The target is the zinc transport system ATP-binding protein from Thermodesulfobacteriota.

Target sequence: MTDVAQLTLLEITDLSVTLRGNRILDAINLQVRKGHIHALTGPNGAGKTTLMRSVMGGMPHQGTIRFLFRENCRIGYVPQFLEFDHSVPITVFDFLFLMLKNVPVFLGRRRAMRARITEILSATNCAHLIDRCVGQLSGGEFRRVLLAQALEPKPELLLLDEPASNIDEVGIRQFEEMLVSLRDTYGITILMVSHSMDMITRVADQVTAINRSIFYDGKPDGLTHSDLLQQYKFLG

Starting binder, a nanobody, with each chain numbered sequentially as shown: EVQLVESGGGQVETGGSLRLSCQASGSISSIFSMAWFRQRPGKEREFVATIFISTGAATYGSSVKGRFTISRDNAKSTVYLQMNSLKPEDTAVYYCYADLNRTSSWGQGTQVTVSS

Predicted structure:
Amino acid sequence: MTDVAQLTLLEITDLSVTLRGNRILDAINLQVRKGHIHALTGPNGAGKTTLMRSVMGGMPHQGTIRFLFRENCRIGYVPQFLEFDHSVPITVFDFLFLMLKNVPVFLGRRRAMRARITEILSATNCAHLIDRCVGQLSGGEFRRVLLAQALEPKPELLLLDEPASNIDEVGIRQFEEMLVSLRDTYGITILMVSHSMDMITRVADQVTAINRSIFYDGKPDGLTHSDLLQQYKFLG
Amino acid sequence: EVQLVESGGGQVETGGSLRLSCQASGSISSIFSMAWFRQRPGKEREFVATIFISTGAATYGSSVKGRFTISRDNAKSTVYLQMNSLKPEDTAVYYCYADLNRTSSWGQGTQVTVSS
Repeated sequence: MTDVAQLTLLEITDLSVTLRGNRILDAINLQVRKGHIHALTGPNGAGKTTLMRSVMGGMPHQGTIRFLFRENCRIGYVPQFLEFDHSVPITVFDFLFLMLKNVPVFLGRRRAMRARITEILSATNCAHLIDRCVGQLSGGEFRRVLLAQALEPKPELLLLDEPASNIDEVGIRQFEEMLVSLRDTYGITILMVSHSMDMITRVADQVTAINRSIFYDGKPDGLTHSDLLQQYKFLG
Repeated sequence: EVQLVESGGGQVETGGSLRLSCQASGSISSIFSMAWFRQRPGKEREFVATIFISTGAATYGSSVKGRFTISRDNAKSTVYLQMNSLKPEDTAVYYCYADLNRTSSWGQGTQVTVSS
């Protein structure tokens, strides 16, 4: 037994997924470590979302997906797209109340829920937005509110699907600082899908690049533009 | 701190085989995975194969899958790359790489030349 085995949170061995005769993932071998921001990248249609769904469970697959040090690992999830009519005049409080109604901590009175929702929003620097209408939020503000809901109850693993999409250049650095704070201050392990090599280089501890199978796994500085361009040509 | 030393490079004819070795020394208990990369003439460095030290699970780049095999000998702190059915386009400097959680280590490289 090596010292490093104690740091592994998620171990994926020979994961293959075939849907309607199409091989979507082919023999994926991947380890996500505690306290890492681990990026998944690759061309559109490469199987990144399928991998995320496999980690959450309920996807028929070959191979194994194991959480190595808790039998009941809590997973938070923020999808790339959330269908929501932004013209509906609801506050951030009401929005989170709807998104969090199945979490036991919110079984109670509205006053207790407001205090708890304020705490949740503080983790993503959004508590000042609690009474703002959701439709008035910037893309970066809305993304931080969505992230806050995934933190309750506090997850051991946070799954983020394209979390920086719809965030402008002004807000992107604040969002990146928040991700680092979630890792460093809150001790959260993050597995995120992203196409932004700039963000991956700035915040990720590890990057795995896939196009149905892995074509890179390592530190961000080892992933070259040539590796990425070769894979995009095959998707063209 | 981990140091990696490659060996086993050389010249071989098309269709031949070579076995590369990479021996790790230093803080070897901190290694999560070891990998091979290669740099072909005039090209950027590219991924060849990786192996997770704890499980022995391996991943291969598409250009070498089916022809190359990565393996480990944890007792010797050594990772091997068996290269079969070699082609002229496999000519490259092959680099060993170790993932140390927060950082990485690279070997000096070994030349593989496949003649037609």

No binding measurement stands behind anything that follows; the structures and the outcomes alike were computed.

The first step made two replacements in the third binding loop (CDR3), aspartate 99 to asparagine and asparagine 101 to aspartate. Adding them to the binder was predicted to make binding plainly tighter, and the double variant became the parent. Asp99 had formed salt bridges with the target's Arg33 and Lys219 and a hydrogen bond to its Gln206. Asn99 hydrogen-bonded to Gln206 and Lys219, while Asp101 took over the salt bridge with Arg33. Binder Phe32 also gained contact with Gln206, though Arg102 lost a hydrogen bond to the backbone of Gly35. The negative charge may have been better placed at 101, but the two replacements were not tested apart.

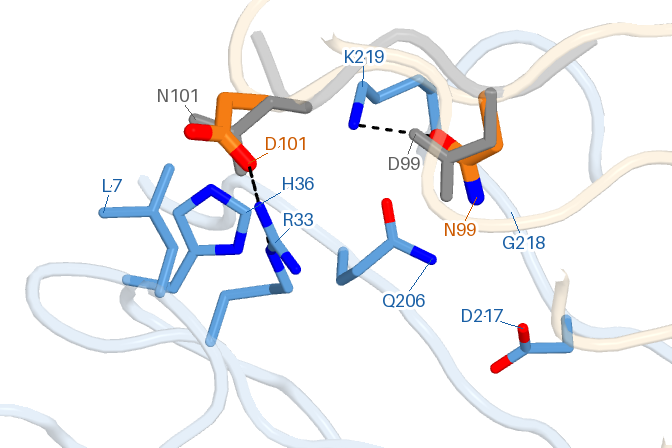
Close-up of asparagine 101 to aspartate and aspartate 99 to asparagine, with the old side chains gray, the new ones orange and the target's residues, among them Arg33, His36, Gln206 and Lys219, blue. Dashes in these pictures mark polar contacts in a single prediction; the text counts only contacts that most of the models share.

The second step was phenylalanine 32 to leucine, in the first binding loop (CDR1). Once this replacement was made, the predicted interaction with the target was severely undermined, and the parent stayed. Phe32 had rested against the target's Arg33 and Gln206; Leu32 could not be placed reliably in the computed structure. Leucine is greasy too, so the likelier loss was the broad aromatic ring.

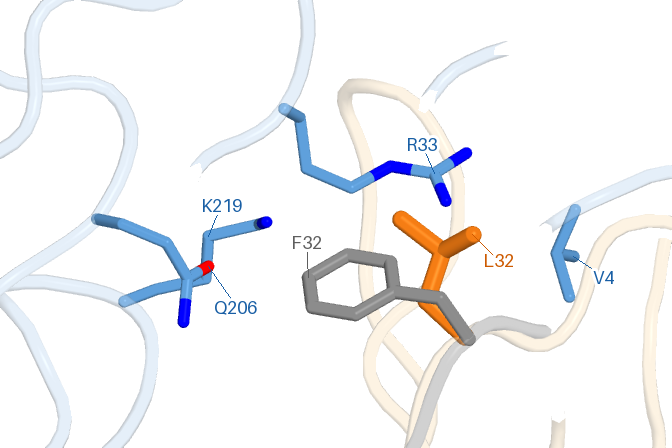
Close-up of phenylalanine 32 to leucine, the variant laid onto the earlier design's pose, with the target's Val4, Arg33, Gln206 and Lys219.

The third step paired leucine 100 to lysine with arginine 102 to lysine, both in CDR3. Introduced into the parent, the pair produced a large predicted loss in binding, and neither was kept. Leu100 had made a backbone hydrogen bond to the target's Lys219, and Arg102 a salt bridge with Asp205 despite lying near the like-charged Arg183. Neither new lysine had a dependable position. Lys100 brought a positive charge towards Lys219, which may have hurt, but the pair leaves the blame undivided.

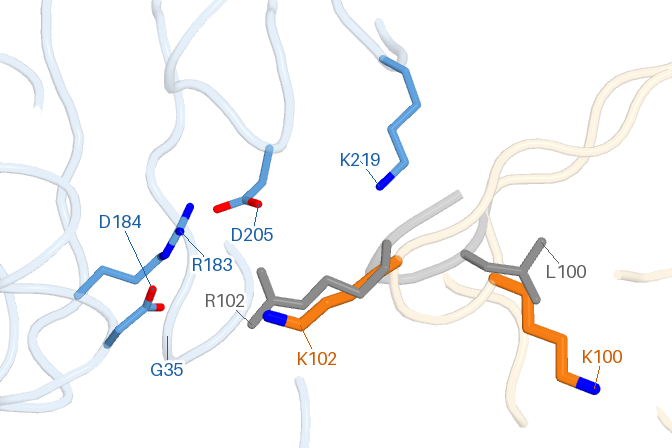
Close-up of arginine 102 to lysine and leucine 100 to lysine, with the target's Gly35, Arg183, Asp184, Asp205 and Lys219.

The fourth step was threonine 59 to tyrosine, at the end of the second binding loop (CDR2). Adding it to the binder was predicted to make binding far weaker, so the parent was unchanged. Thr59 had touched the target's Ile214, and the placement of Tyr59 was uncertain. The much larger side chain may not have fitted where threonine did.

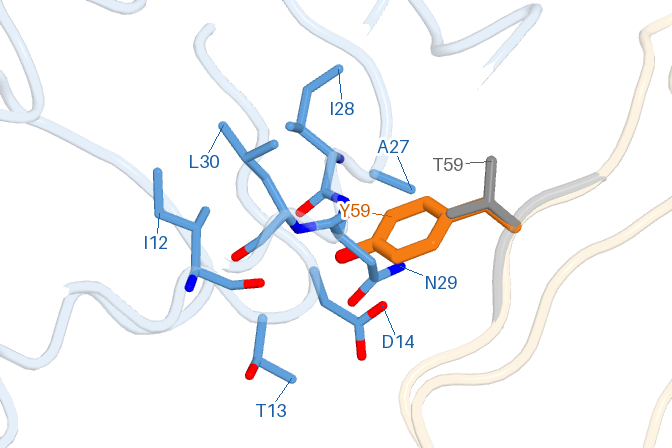
Close-up of threonine 59 to tyrosine, the variant laid onto the earlier design's pose, with the target's Ile12, Thr13, Asp14 and Ala27 to Leu30.

The fifth step combined isoleucine 31 to methionine with phenylalanine 32 to aspartate, neighbours in CDR1. Once both were made, the predicted interaction was badly undermined, and the parent was kept. Position 31 had no lasting target contact before or after. Asp32 formed a salt bridge with the target's Arg33, and binder Asp101 gained a further contact there, but Phe32's contact with Gln206 was gone. The new charge apparently did not make up for the lost aromatic ring, although methionine 31 was not tested separately.

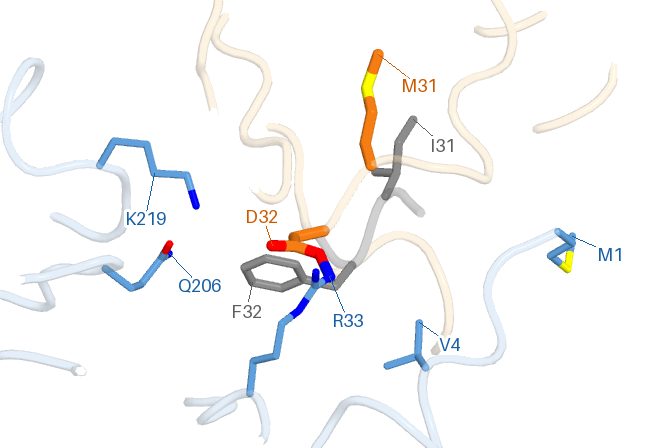
Close-up of phenylalanine 32 to aspartate and isoleucine 31 to methionine, with the target's Met1, Val4, Arg33, Gln206 and Lys219.

The sixth step was alanine 57 to leucine, in CDR2. Introduced into the parent, it produced a large predicted loss in binding and was dropped. Ala57 had sat against the target's Asn29; Leu57 touched Thr13 instead. The bulkier side chain may have been too large for the place alanine occupied.

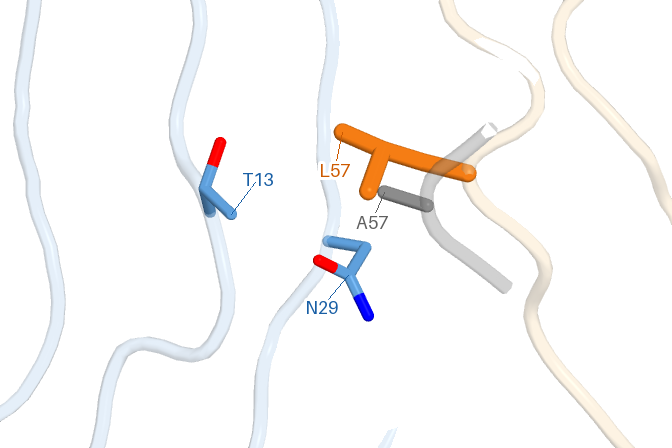
Close-up of alanine 57 to leucine, with the target's Thr13 and Asn29.

The seventh step was threonine 103 to lysine, in CDR3. Adding it to the binder was predicted to make binding far weaker, and the parent remained. Both the old and the new side chain made only marginal contact with the target's Lys219. Elsewhere, binder Lys65 lost its salt bridge with the target's Asp26. Placing a second positive charge near Lys219 was probably unfavourable.

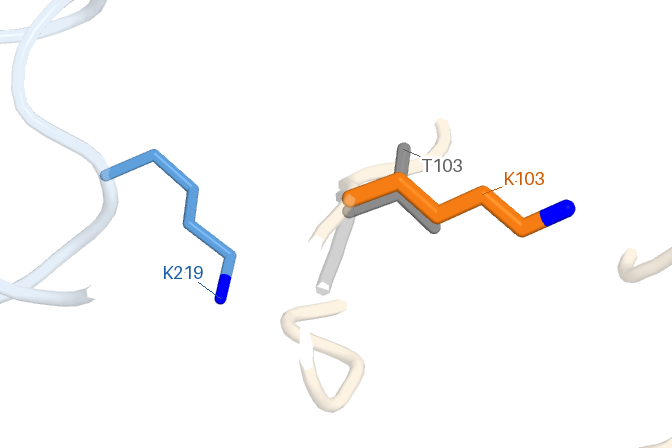
Close-up of threonine 103 to lysine, with the target's Lys219.

The eighth step joined phenylalanine 32 to leucine with arginine 102 to glutamine. Once the two were made, the interaction was predicted to be severely undermined, and neither was carried forward. Phe32's contacts with the target's Arg33 and Gln206, and Arg102's salt bridge with Asp205, gave way to side chains without a trustworthy placement. Leucine 32 had already brought a large predicted loss by itself, so this step says little about glutamine 102.

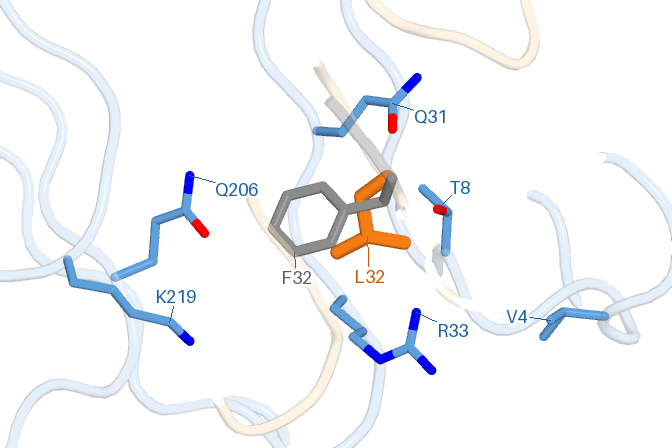
Close-up of phenylalanine 32 to leucine, with target residues including Val4, Gln31, Arg33, Gln206 and Lys219.

The ninth step made serine 54 to leucine and alanine 57 to glycine, both in CDR2. Introduced into the parent, they produced a large predicted loss in binding, and the parent stood. Ser54 had hydrogen-bonded to the target's Gln31, and Ala57 had touched Asn29; neither new residue kept a steady contact. Leucine's side chain cannot hydrogen-bond and glycine has almost none, which may explain the loss, though not how it divides between them.

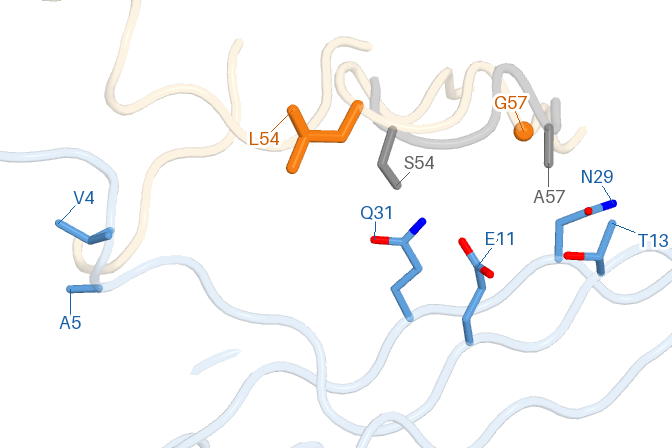
Close-up of serine 54 to leucine and alanine 57 to glycine, with target residues including Glu11, Thr13, Asn29 and Gln31.

The tenth step was threonine 55 to asparagine, again in CDR2. Adding it to the binder was predicted to make binding plainly tighter, and this variant became the new parent. Thr55 had lain against the target's Glu11, whereas Asn55 formed a hydrogen bond with it. That polar match probably helped, and the gain came even though binder Arg102 lost its salt bridge with Asp205.

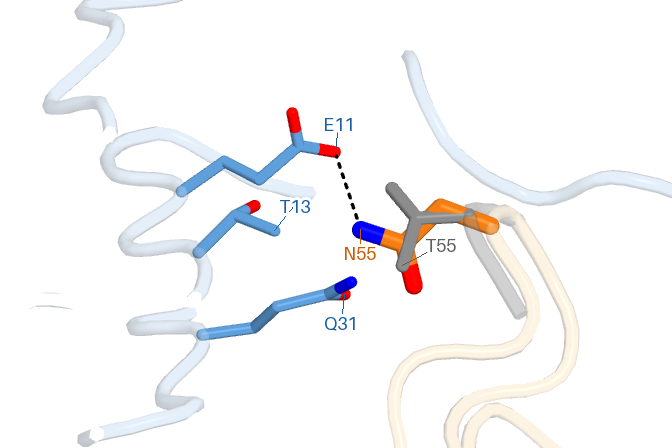
Close-up of threonine 55 to asparagine, with the target's Glu11, Thr13 and Gln31.

The eleventh step paired aspartate 101 to threonine with threonine 103 to tryptophan, in CDR3. Once they were made, the predicted interaction was heavily undermined, and the parent was retained. Thr101 kept the backbone hydrogen bonds to the target's His36 and Lys219 but lost the salt bridge with Arg33. Trp103 brushed Lys219 no more firmly than threonine had. The missing negative charge is a likely cause, though tryptophan's part was not isolated.

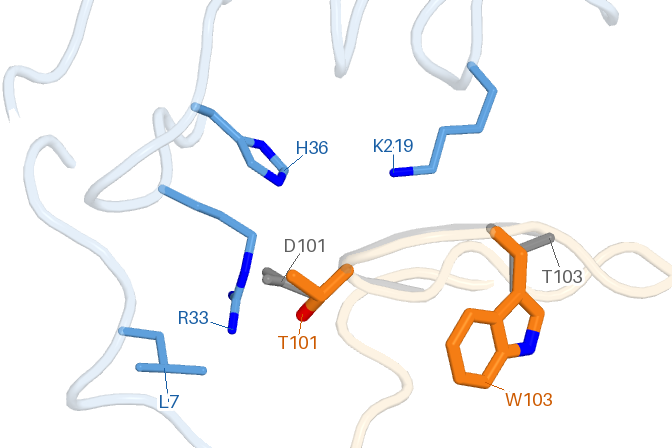
Close-up of aspartate 101 to threonine and threonine 103 to tryptophan, with the target's Leu7, Arg33, His36 and Lys219.

The twelfth step made serine 54 to phenylalanine and asparagine 55 to isoleucine, side by side in CDR2. Introduced into the parent, they produced a large predicted loss in binding and were set aside. Ser54 had hydrogen-bonded to the target's Gln31 and Asn55 to its Glu11; the replacements had no settled positions. Two greasy side chains could not supply those hydrogen bonds, which may account for the joint result.

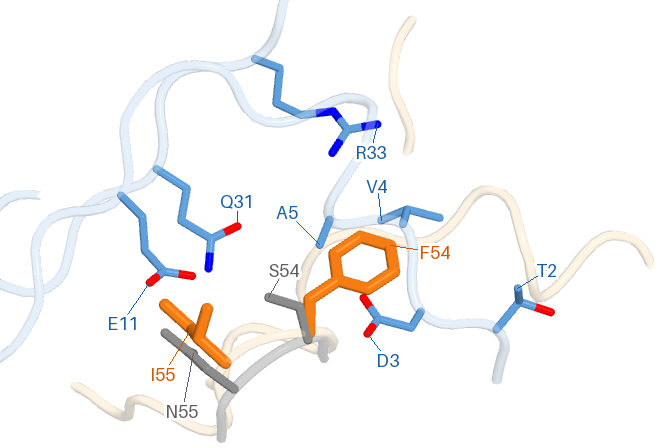
Close-up of serine 54 to phenylalanine and asparagine 55 to isoleucine, the variant laid onto the earlier design's pose, with target residues including Glu11, Gln31 and Arg33.

The thirteenth step combined asparagine 99 to aspartate with aspartate 101 to glycine. Adding both to the binder was predicted to make binding far weaker, and the parent did not change. Asp99 formed a salt bridge with the target's Lys219 but gave up the hydrogen bond to Gln206. Gly101 kept a backbone hydrogen bond to Lys219 and lost both the one to His36 and the salt bridge with Arg33. Phe32 shifted from Gln206 to Gln31, where Asn55 gained a hydrogen bond. These gains apparently did not offset the loss of charge facing Arg33, but the pair was not separated.

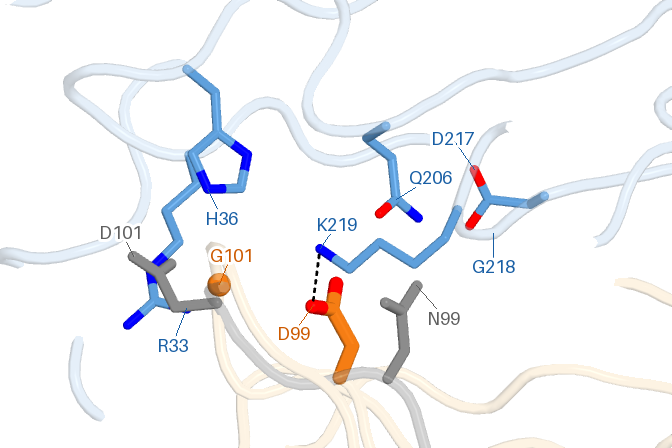
Close-up of aspartate 101 to glycine and asparagine 99 to aspartate, with target residues including Arg33, His36, Gln206 and Lys219.

The fourteenth step was alanine 58 to asparagine, in CDR2. Once it was made, the interaction was predicted to be preserved much as in the parent, which was kept. The residue's backbone hydrogen-bonded to the target's Asn29 before and after, so the side chain probably mattered little. Arg102 regained its salt bridge with Asp205, without a clear predicted benefit.

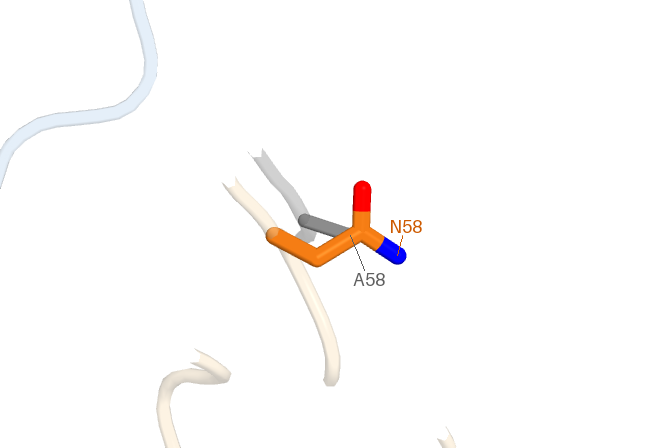
Close-up of alanine 58 to asparagine, with no target residue close enough to be drawn.

The fifteenth step was isoleucine 53 to leucine, also in CDR2. Introduced into the parent, it produced almost no net predicted change in binding, and the parent stayed. Ile53 had rested against the target's Met1, and Leu53 held no steady contact. In the framework, however, Glu44 gained a hydrogen bond to the backbone of His225, and the backbones of Arg45 and Phe47 gained hydrogen bonds to Thr224 and Asp227. These may have balanced the loss.

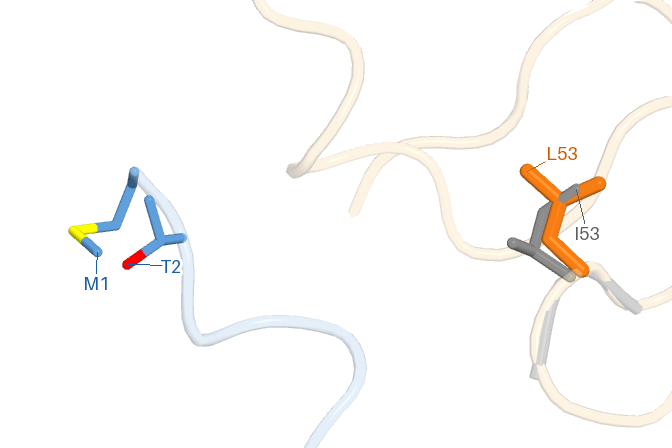
Close-up of isoleucine 53 to leucine, with the target's Met1 and Thr2.

The sixteenth step paired phenylalanine 52 to valine, in CDR2, with tyrosine 97 to serine, in CDR3. Adding them to the binder was predicted to make binding far weaker, and the parent was unchanged. Phe52 had lain across the target's Asn29, Leu30 and Gln31, while Val52 only grazed Gln31. Tyr97 had hydrogen-bonded to the backbone of Lys219; Ser97 made no steady contact. Ser54, Ala58 and Asn99 also lost hydrogen bonds, and new Arg102 salt bridges with Asp184 and Asp205 did not rescue the variant. Both new side chains were probably too small to replace the aromatic ones.

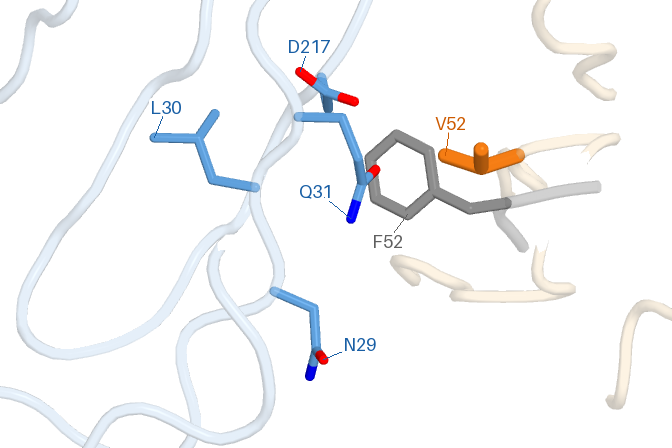
Close-up of phenylalanine 52 to valine, with the target's Asn29, Leu30, Gln31 and Asp217.

The seventeenth step made isoleucine 53 to proline and tyrosine 97 to proline. Once both were made, the predicted interaction was severely undermined, and the parent was kept. Ile53 had touched the target's Met1 and Tyr97 had hydrogen-bonded to the backbone of Lys219; neither proline was placed with any certainty. Proline's side chain cannot form tyrosine's hydrogen bond, a possible reason for the loss, but the two effects cannot be told apart.

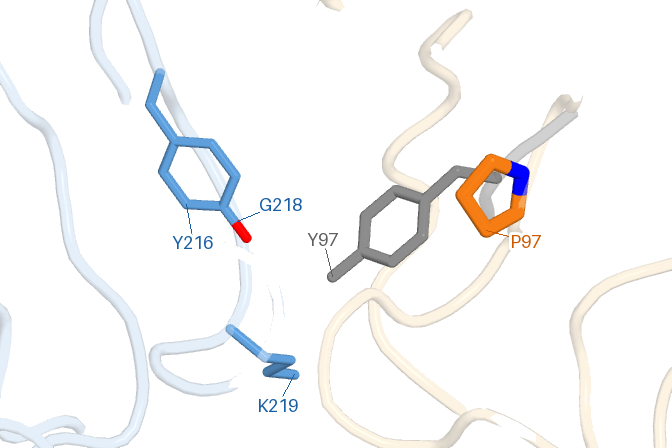
Close-up of tyrosine 97 to proline, the variant laid onto the earlier design's pose, with the target's Tyr216, Gly218 and Lys219.

The best design overall was therefore the parent set at the tenth step, carrying Asn55, Asn99 and Asp101. Its predicted improvement over the starting binder was large.

Best binder sequence: EVQLVESGGGQVETGGSLRLSCQASGSISSIFSMAWFRQRPGKEREFVATIFISNGAATYGSSVKGRFTISRDNAKSTVYLQMNSLKPEDTAVYYCYANLDRTSSWGQGTQVTVSS

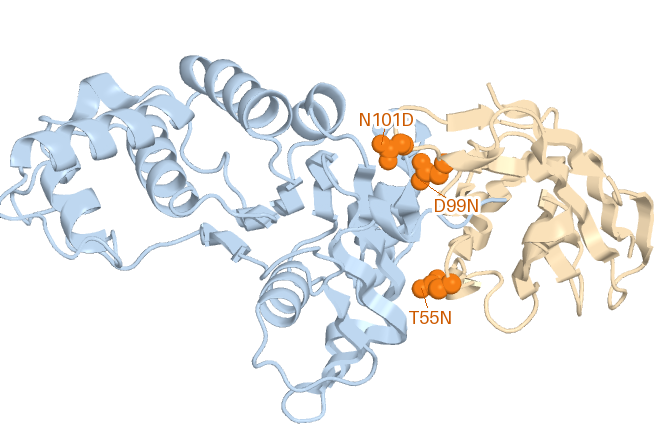
The whole final complex, with the target pale blue, the binder pale orange and the side chains that differ from the start shown as orange spheres.

For this target, the predictions favor a negative charge at binder position 101, facing Arg33, beside an asparagine at 99 that can hydrogen-bond to Gln206 and Lys219. Both replacements that removed the charge from 101 fared far worse, though each had a companion. Position 32 wants phenylalanine: leucine failed alone, and aspartate failed in a pair despite its salt bridge.

In CDR2, asparagine at 55 suits Glu11, and a small polar serine at 54 suits Gln31; greasy replacements there did badly, but only in combinations. Alanine at 57 and threonine at 59 are best left small, since leucine and tyrosine respectively brought large predicted losses on their own. Aromatic residues look valuable at 52, against Asn29 to Gln31, and at 97, near Lys219, although neither was tested singly. Positions 53 and 58 are more forgiving: leucine and asparagine there changed little.

Added positive charge near Lys219 is best avoided: lysine at 103 failed alone, and lysine at 100 failed in a pair. Arg102's salt bridge with Asp205 seems a poor guide to success, since the best design lacks it and weaker variants had it.